Nanobody variants against a surface-adhesin protein E-like protein

The starting design is a 113-residue nanobody that rests all three CDR loops on the strands and loops of its target, a surface-adhesin protein E-like domain-containing protein from Pseudomonadota. All structures here are modeled, so every binding effect is a prediction.

Target: MHKIFYLSVFFFLFPSHVFSEWNVIAENEEAKIFVDPGSIRKVDKGVKSIWALKNFKKDNRKINSRQFKLEFDCENDEFRRMIRVSFSGHFSSGLPIKDYFKPEDWRSIDDDELFKALFQKTCKKIN

Starting design: QVQLVESGGGLVQPGRSLRLSCAASGYIYRIFSMAWYRQAPGKQRELVASINIFGITNYADSVKGRFTISRDNGKNTVYLQMNSLKPEDTAVYYCNVNGTSYWGQGTQVTVSS

The two are predicted to dock like this:
């Protein structure tokens, strides 16, 4: 039993921790959204920012991942992209292809399924 | 505000090693791919290495097998271990939140006999 316990402890420390994925905050057939919840910041009354990685599932794309800084207006149910960087590889690997560093106009969260799901988690809305 | 501070550059002889450090003073480090770029006199800035938050790396062909990028998420620090340095590695090395306008000030690496 002691030898099995040592192997089990070593096994638990290494394989489960290494192979754990970050919780996917939002997903559809095309892509997964990854976030660090600790990146959420209040930037104005009712407005929060968050950093997100959109990782596309298929490999035959010109753009296979994007990183965003998003702002959510939690009072008006709107979002905007503040920063967008597109990458040829998955998980922001390789060289950036396109970038955009100017804030977009505010848009309804109903315009984007994945960002709507992220909005609900970021703003902690009860429907 | 995000600030990136590089250190560890210097003058070394060919075949020697240097380790560059990039300390990030903002939260962006935990979410974003981090990169080292370099710019030699009269040349365009080029990607040397990148690493994402999952540890996936990418290298320029000219440095593969000699340079290693790594990150310490607890210290918000990215490292570039540069082994078997050559005169052609002489450049200013810049830390970057990959693909963004967040750049360090750069650190000079000079490889000469």
């Amino acid at each position: 039993m002691h030898k099995i316990f040592y192997l089990s402890v070593f096994f638990f420390l290494f394989p489960s921790h290494v192979f754990s994925e970050w919780n996917v905050i939002a997903e559809n057939e095309e892509a997964k959204i990854f976030v660090d919840p600790g990146s959420i910041r209040k930037v104005d009354k009712g407005v929060k920012s968050i950093w997100a990685l959109k990782n596309f599932k298929k490999d035959n794309r010109k753009i296979n991942s994007r990183q965003f800084k998003l702002e959510f207006d939690c009072e008006n149910d709107e979002f905007r992209r503040m920063i967008r960087v597109s990458f040829s590889g998955h998980f922001s690997s390789g060289l950036p292809i396109k970038d955009y560093f100017k804030p977009e106009d505010w848009r309804s969260i109903d315009d984007d399924e994945l960002f709507k799901a992220l909005f609900q988690k970021t703003c902690k809305k009860i429907n | 505000q995000v600030q990136l501070v590089e250190s560890g550059g210097g003058l070394v002889q060919p075949g020697r090693s240097l380790r560059l450090s990039c300390a990030a003073s903002g939260y962006i480090y935990r979410i974003f791919s981090m990169a080292w770029y370099r710019q030699a006199p009269g040349k365009q800035r080029e990607l040397v290495a990148s690493i994402n938050i999952f540890g996936i790396t990418n290298y320029a062909d000219s440095v593969k097998g000699r340079f290693t990028i790594s990150r310490d998420n607890g210290k918000n620090t990215v490292y570039l271990q540069m082994n078997s340095l050559k005169p052609e590695d002489t450049a200013v090395y810049y830390c970057n939140v990959n693909g963004t306008s967040y750049w360090g000030q750069g650190t000079q690496v000079t490889v000469s006999s």

Numbering is sequential along each chain, without an antibody scheme. In CDR1, binder Ile28, Ile31 and Phe32 gather around target Trp51. In CDR2, Asn52, Phe54 and Ile56 meet target Phe91. In CDR3, Asn98 lies against target Phe87, and Tyr102 against target Ile83. Each variant changes the binder of the current lead, initially this design.

1. The changes are p.Phe32Leu and p.Asn98Leu. Phe32 rests on target Trp51, Gln67 and Val85, and Asn98 on target Phe87. This form is predicted to grip the target less tightly. It has no reliable pose; losing either the aromatic ring or the polar amide could be responsible.

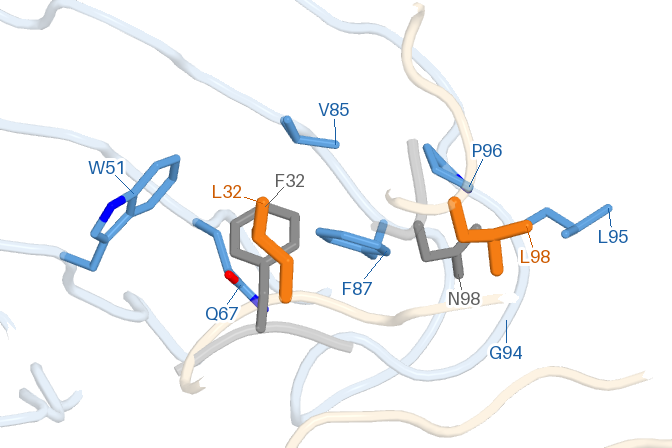
Changes p.Phe32Leu and p.Asn98Leu (old side chains gray, new orange) near target Trp51, Gln67 and Phe87 (blue). Here and below, any dashes link polar atoms that lie close in one sampled model; the text follows the consensus of the predictions, so the two can differ.

2. Here p.Asn52Phe accompanies p.Ser101Tyr. Asn52 hydrogen-bonds to the backbone of target Phe91, while Ser101 grazes target Phe101. The predicted consequence for complex formation is a loss. The new contacts are uncertain, but a phenylalanine side chain cannot make that hydrogen bond, which may contribute.

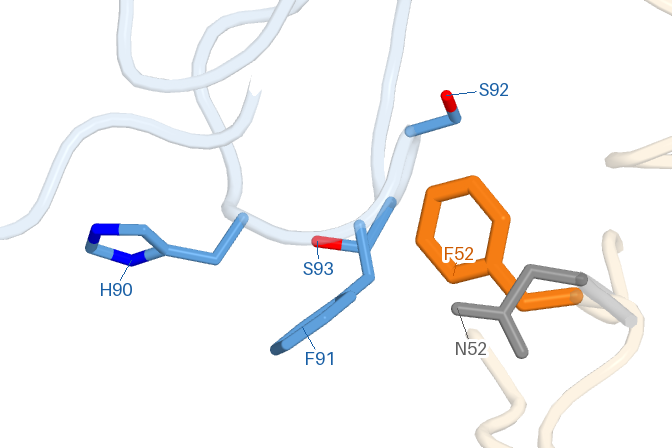
Change p.Asn52Phe, overlaid on the lead's pose, near target Phe91 and Ser92.

3. This variant pairs p.Phe32Asn with p.Ser50Tyr. Phe32 contacts target Trp51, Gln67 and Val85; Ser50 just reaches target Gly94. Predicted binding drops. No clear pose emerges, perhaps because the ring at 32 is missed or tyrosine crowds the target loop.

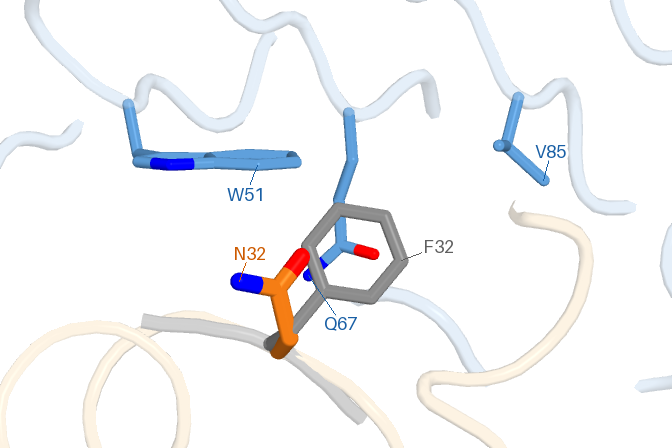
Change p.Phe32Asn beside target Trp51, Gln67 and Val85.

4. In CDR3, p.Gly99Tyr joins p.Ser101Phe. Gly99 skims target Val85, Pro96, Asp99 and Phe101, and Ser101 brushes the last of these. What the pair produces is weaker predicted binding. The placement is unresolved; two added rings may need more room than this loop has.

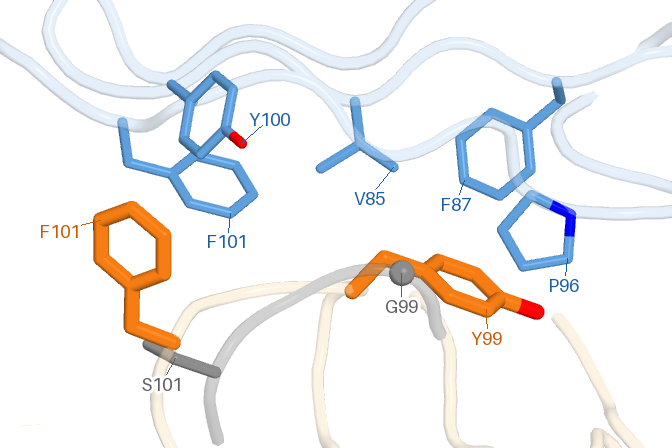
Changes p.Gly99Tyr and p.Ser101Phe near target Val85, Pro96 and Phe101.

5. The changes are p.Tyr27Phe and p.Tyr102Ser. Tyr27 lies against target Ser39 and Arg41, hydrogen-bonding to the Ser39 backbone; Tyr102 covers target Ile83. This form is expected to hold the target less tightly. Without a dependable pose, the lost hydroxyl at 27 and the lost ring at 102 both remain possible causes.

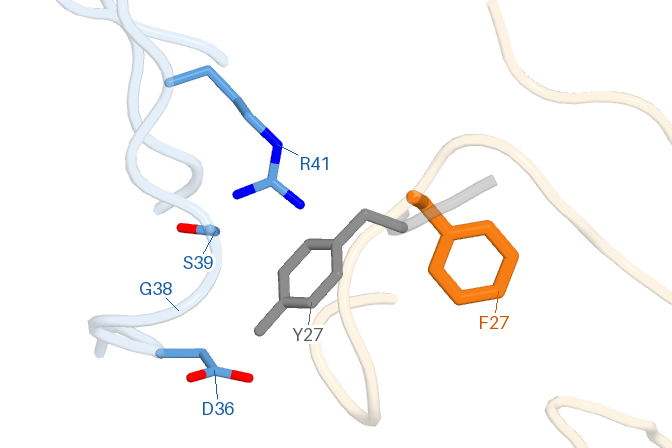
Change p.Tyr27Phe, overlaid on the lead's pose, near target Ser39 and Arg41.

6. Here p.Phe32Asn accompanies p.Ile53Met. Phe32 sits on target Trp51, Gln67 and Val85, while Ile53 hardly reaches target Trp22. The computed effect on complex formation is a gain, and both changes pass into the current lead. Asn32 keeps the Trp51 contact and hydrogen-bonds to Gln67, while Met53 nestles against target Trp22, Leu53 and Phe91. Binder Ile31 trades target Ser39 for Val35 and Ala52, binder Tyr102 gains target Trp51, and framework Leu47 leaves target Leu95. An amide plausibly suits the glutamine, and flexible methionine the hydrophobic patch. Since Asn32 also appears in variant 3, it does not ensure a gain by itself.

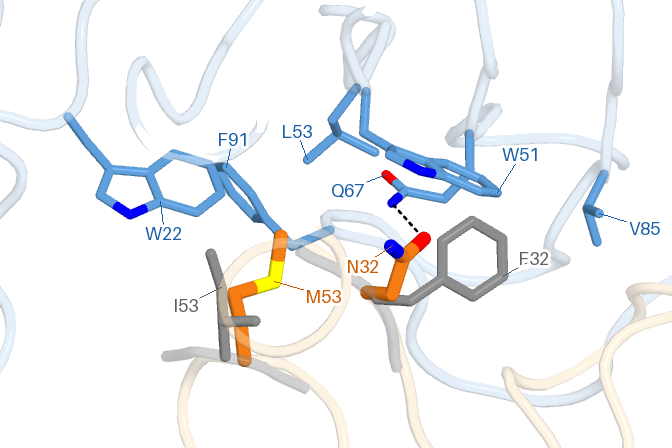
Changes p.Phe32Asn and p.Ile53Met among target Trp22, Trp51, Leu53, Gln67 and Phe91.

7. In CDR1, p.Tyr27Ile joins p.Ile31Leu. Tyr27 touches target Ser39 and Arg41. Ile31 sits among target Trp22, Val35, Asp36, Trp51, Ala52 and Leu53, its backbone hydrogen-bonded to target Gln67. Predicted binding stays about level, and neither change is kept. Ile27 retains Arg41; Leu31 loses Trp51 and Leu53 but keeps the rest. Binder Ile28 also leaves Trp51, while binder Tyr29 picks up Ser39 and Trp51, which may compensate.

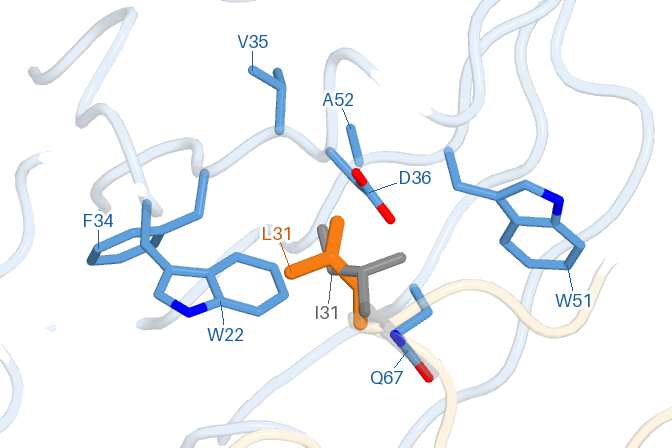
Change p.Ile31Leu among target Trp22, Val35, Asp36 and Trp51.

8. This variant pairs p.Ser101Leu with p.Tyr102Leu. Ser101 grazes target Phe101; Tyr102 lies on target Trp51 and Ile83 and hydrogen-bonds to target Lys69. The pair produces weaker predicted binding. Neither leucine keeps steady contact with the target, suggesting that tyrosine's reach and polar tip are missed.

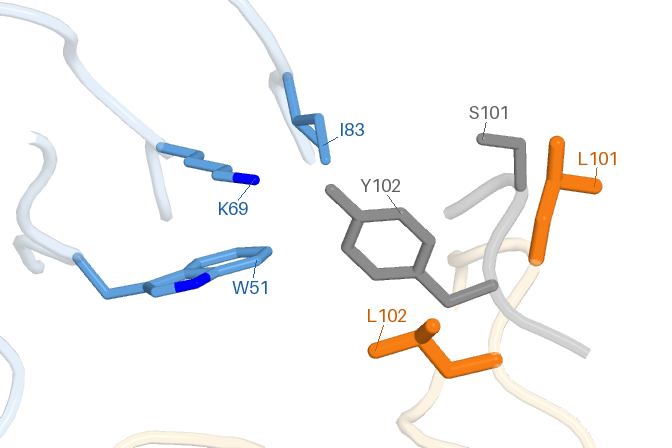
Changes p.Ser101Leu and p.Tyr102Leu with target Trp51, Lys69 and Ile83.

9. The changes are p.Ile28Trp and p.Met53Val. Ile28 touches target Trp51, and Met53 target Trp22, Leu53 and Phe91. This form is predicted to grip far less tightly. Its pose is uncertain; tryptophan may be too bulky, or valine too short to span the patch.

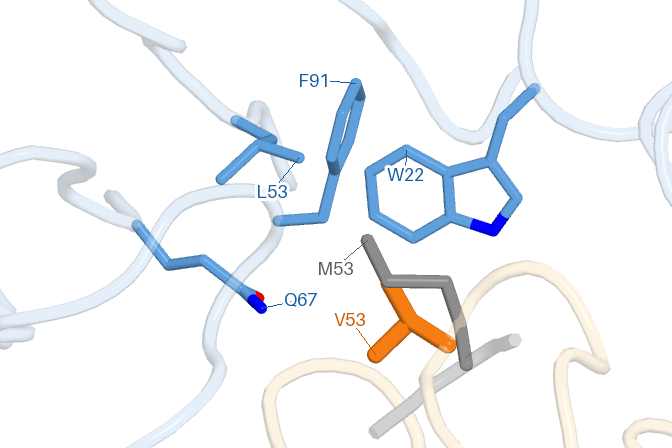
Change p.Met53Val near target Trp22, Leu53 and Phe91.

10. Here p.Ile31Leu accompanies p.Asn98Met. Ile31 occupies the site around target Trp22 and Trp51; Asn98 meets target Phe87 and Pro96. The modeled consequence for complex formation is a large loss, with no trustworthy pose. Leu31 is tolerated in variant 7, so suspicion falls on Met98, although it is not tested alone.

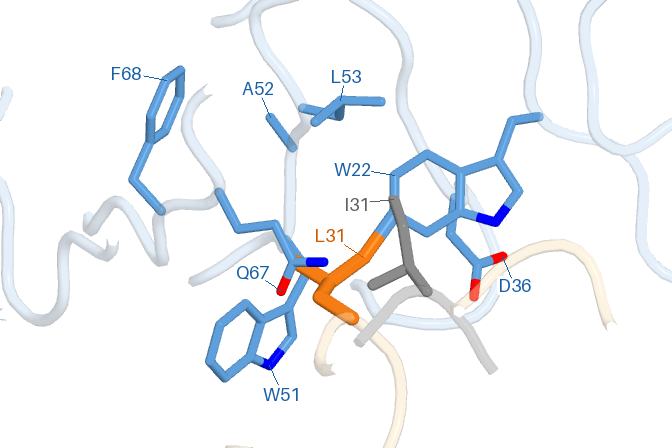
Change p.Ile31Leu near target Trp22, Trp51 and Leu53.

11. This variant combines p.Ser33Gly and p.Thr100Trp. Ser33 contacts target Phe87 and Ser92; Thr100 skims target Trp51, Ile83, Val85 and Phe101. Predicted binding drops sharply. The binder cannot be placed reliably; glycine may loosen CDR1, or tryptophan may crowd the interface.

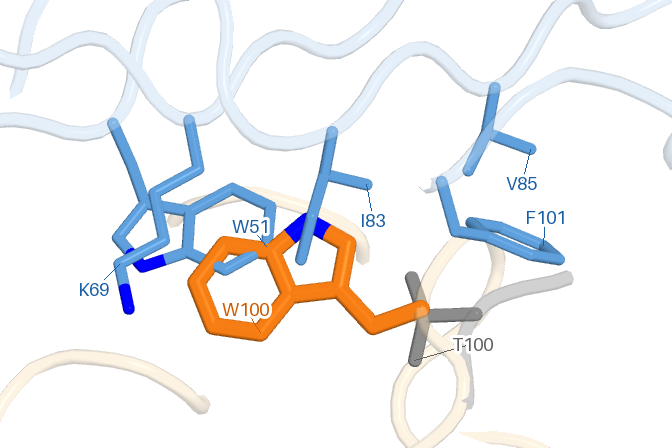
Change p.Thr100Trp, overlaid on the lead's pose, near target Trp51, Ile83 and Val85.

12. The changes are p.Ser33Ile and p.Tyr102Asp. Ser33 touches target Phe87 and Ser92, and Tyr102 target Trp51, Ile83 and Lys69. What they produce is much weaker predicted binding. Contacts are unresolved, but isoleucine may fit poorly, and a short, charged aspartate is an unlikely substitute for a ring on a hydrophobic surface.

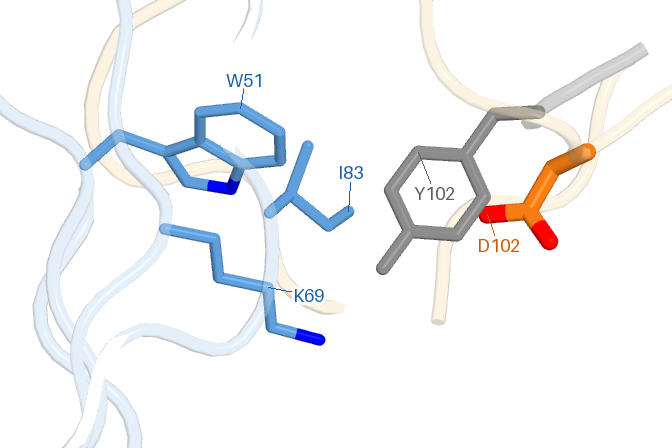
Change p.Tyr102Asp, overlaid on the lead's pose, near target Trp51, Lys69 and Ile83.

13. In CDR3, p.Asn98Asp joins p.Gly99Asp. Asn98 rests on target Phe87 and Pro96; Gly99 brushes target Val85, Pro96 and Phe101. This form is expected to hold the target far less tightly. No convincing pose results, possibly because burying adjacent negative charges against nonpolar residues is costly.

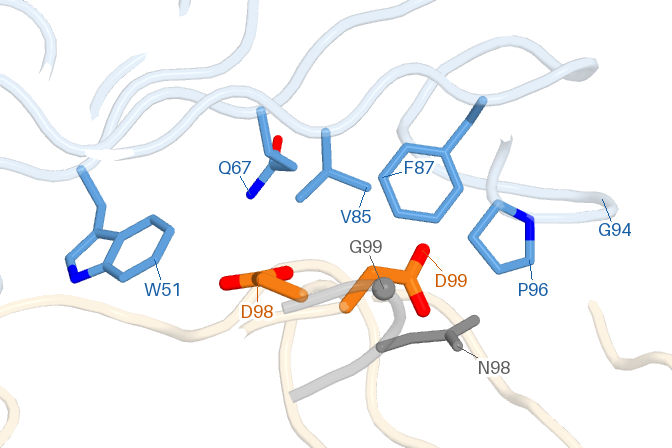
Changes p.Asn98Asp and p.Gly99Asp, overlaid on the lead's pose, near target Val85, Phe87 and Pro96.

14. Here p.Ser33Thr accompanies p.Asn52Lys. Ser33 meets target Phe87 and Ser92; Asn52 touches target Ser93 and hydrogen-bonds to the target's Phe91 backbone. The predicted effect on complex formation is a large loss. The pose is in doubt; lysine may forfeit the hydrogen bond, or threonine's branch may not fit.

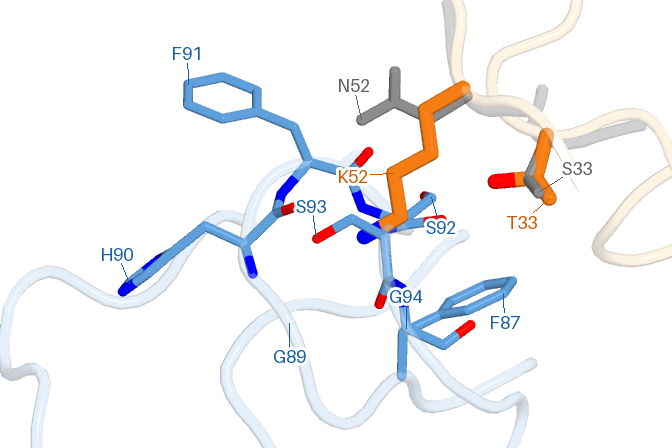
Changes p.Ser33Thr and p.Asn52Lys, overlaid on the lead's pose, near target Phe87, Phe91 and Ser92.

15. This variant pairs p.Ser33Pro with p.Phe54Leu. Ser33 contacts target Phe87 and Ser92, and Phe54 target Phe91. Predicted binding rises sharply, and both changes enter the current lead. Pro33 keeps serine's partners and adds target Gln67, while Leu54 stays on Phe91. So small a contact difference hardly explains the gain. Proline may stiffen CDR1 in a suitable shape, but its share cannot be separated from leucine's.

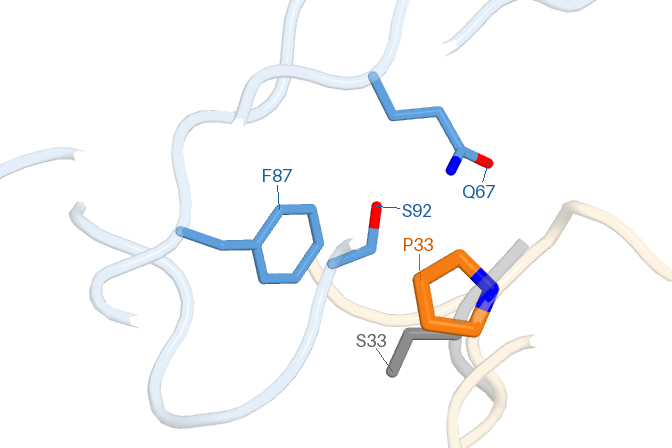
Change p.Ser33Pro among target Gln67, Phe87 and Ser92.

16. The changes are p.Tyr29Trp and p.Gly99Gln. Tyr29 has no persistent target contact; Gly99 grazes target Val85 and Pro96. The pair produces much weaker predicted binding and no settled pose. As in variants 4 and 13, position 99 may lack room for a side chain or need glycine's backbone freedom.

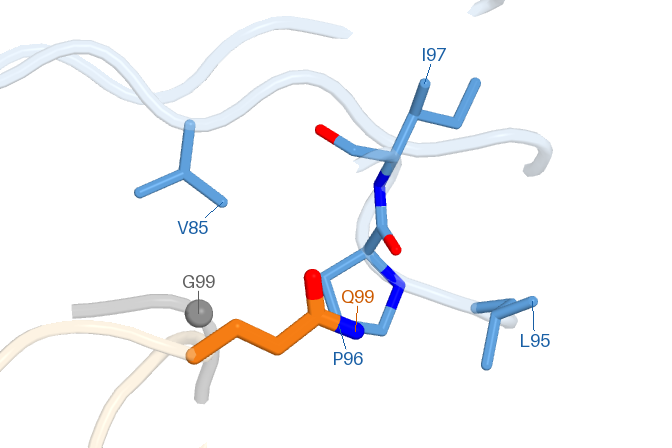
Change p.Gly99Gln, overlaid on the lead's pose, near target Val85 and Pro96.

17. In CDR1, p.Tyr27Trp joins p.Ile31His. Tyr27 leans on target Arg41; Ile31 contacts target Trp22, Val35, Asp36 and Trp51, with its backbone bonded to target Gln67. This form is predicted to grip far less tightly. Trp27 touches Arg41 and Trp51. His31 keeps the backbone bond, hydrogen-bonds to Asp36 and touches target Ser39, but leaves Trp22, Val35 and Trp51. The new polar contact probably fails to repay the lost hydrophobic packing.

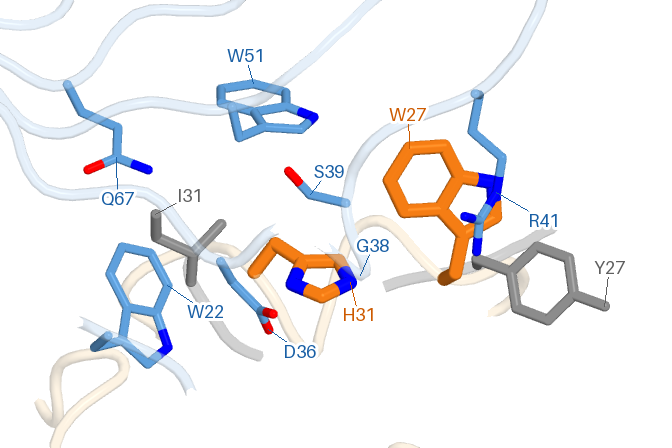
Changes p.Tyr27Trp and p.Ile31His near target Asp36, Ser39, Arg41 and Trp51.

18. Here p.Pro33Arg accompanies p.Asn52Asp. Pro33 touches target Gln67, Phe87 and Ser92; Asn52 meets target Ser93 and hydrogen-bonds to the target's Phe91 backbone. The computed consequence for complex formation is a large loss. The placement is unreliable; arginine may be too large, and aspartate lacks asparagine's hydrogen-bond donor.

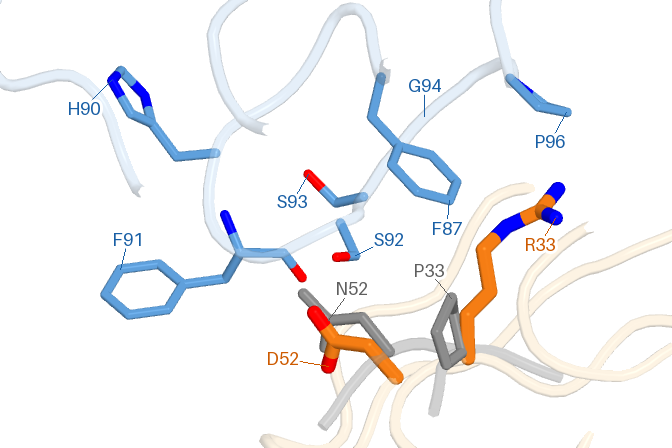
Changes p.Pro33Arg and p.Asn52Asp, overlaid on the lead's pose, near target Phe87, Phe91 and Ser92.

The best design overall is variant 15, carrying p.Phe32Asn, p.Ser33Pro, p.Ile53Met and p.Phe54Leu. It is predicted to bind far better than the starting design, with moderate confidence in its modeled interface.

Final design: QVQLVESGGGLVQPGRSLRLSCAASGYIYRINPMAWYRQAPGKQRELVASINMLGITNYADSVKGRFTISRDNGKNTVYLQMNSLKPEDTAVYYCNVNGTSYWGQGTQVTVSS

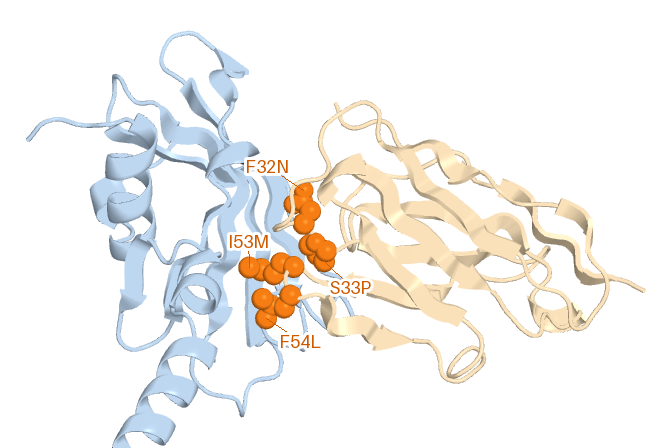
The final complex, with the target pale blue, the binder pale orange and side chains that differ from the start as orange spheres.

The predictions favor hydrophobic side chains against this target's aromatic residues, supported by a few neutral hydrogen bonds. Because every variant carries two changes, the preference at each position is an inference. In CDR1, they favor an aliphatic residue at 31 near target Trp22 and Val35, asparagine at 32 bonding to target Gln67, and proline at 33 against target Phe87 and Ser92. Binder Arg30, never varied, forms a salt bridge with target Glu21 in the final model. In CDR2, they favor Asn52 for the target's Phe91 backbone, a flexible Met53 spanning target Trp22 and Phe91, and Leu54 beside it. In CDR3, they favor keeping Asn98 on target Phe87 and Pro96, glycine at 99, and the Tyr102 ring on target Trp51 and Ile83.

The predictions disfavor added bulk at binder positions 98 to 101, acidic residues along this stretch of CDR3, histidine at 31, and replacing Asn52 or Tyr102. A light contact does not always mean spare room: methionine at 53 is part of a predicted gain, whereas every variant enlarging a lightly touching CDR3 residue is predicted to bind more weakly.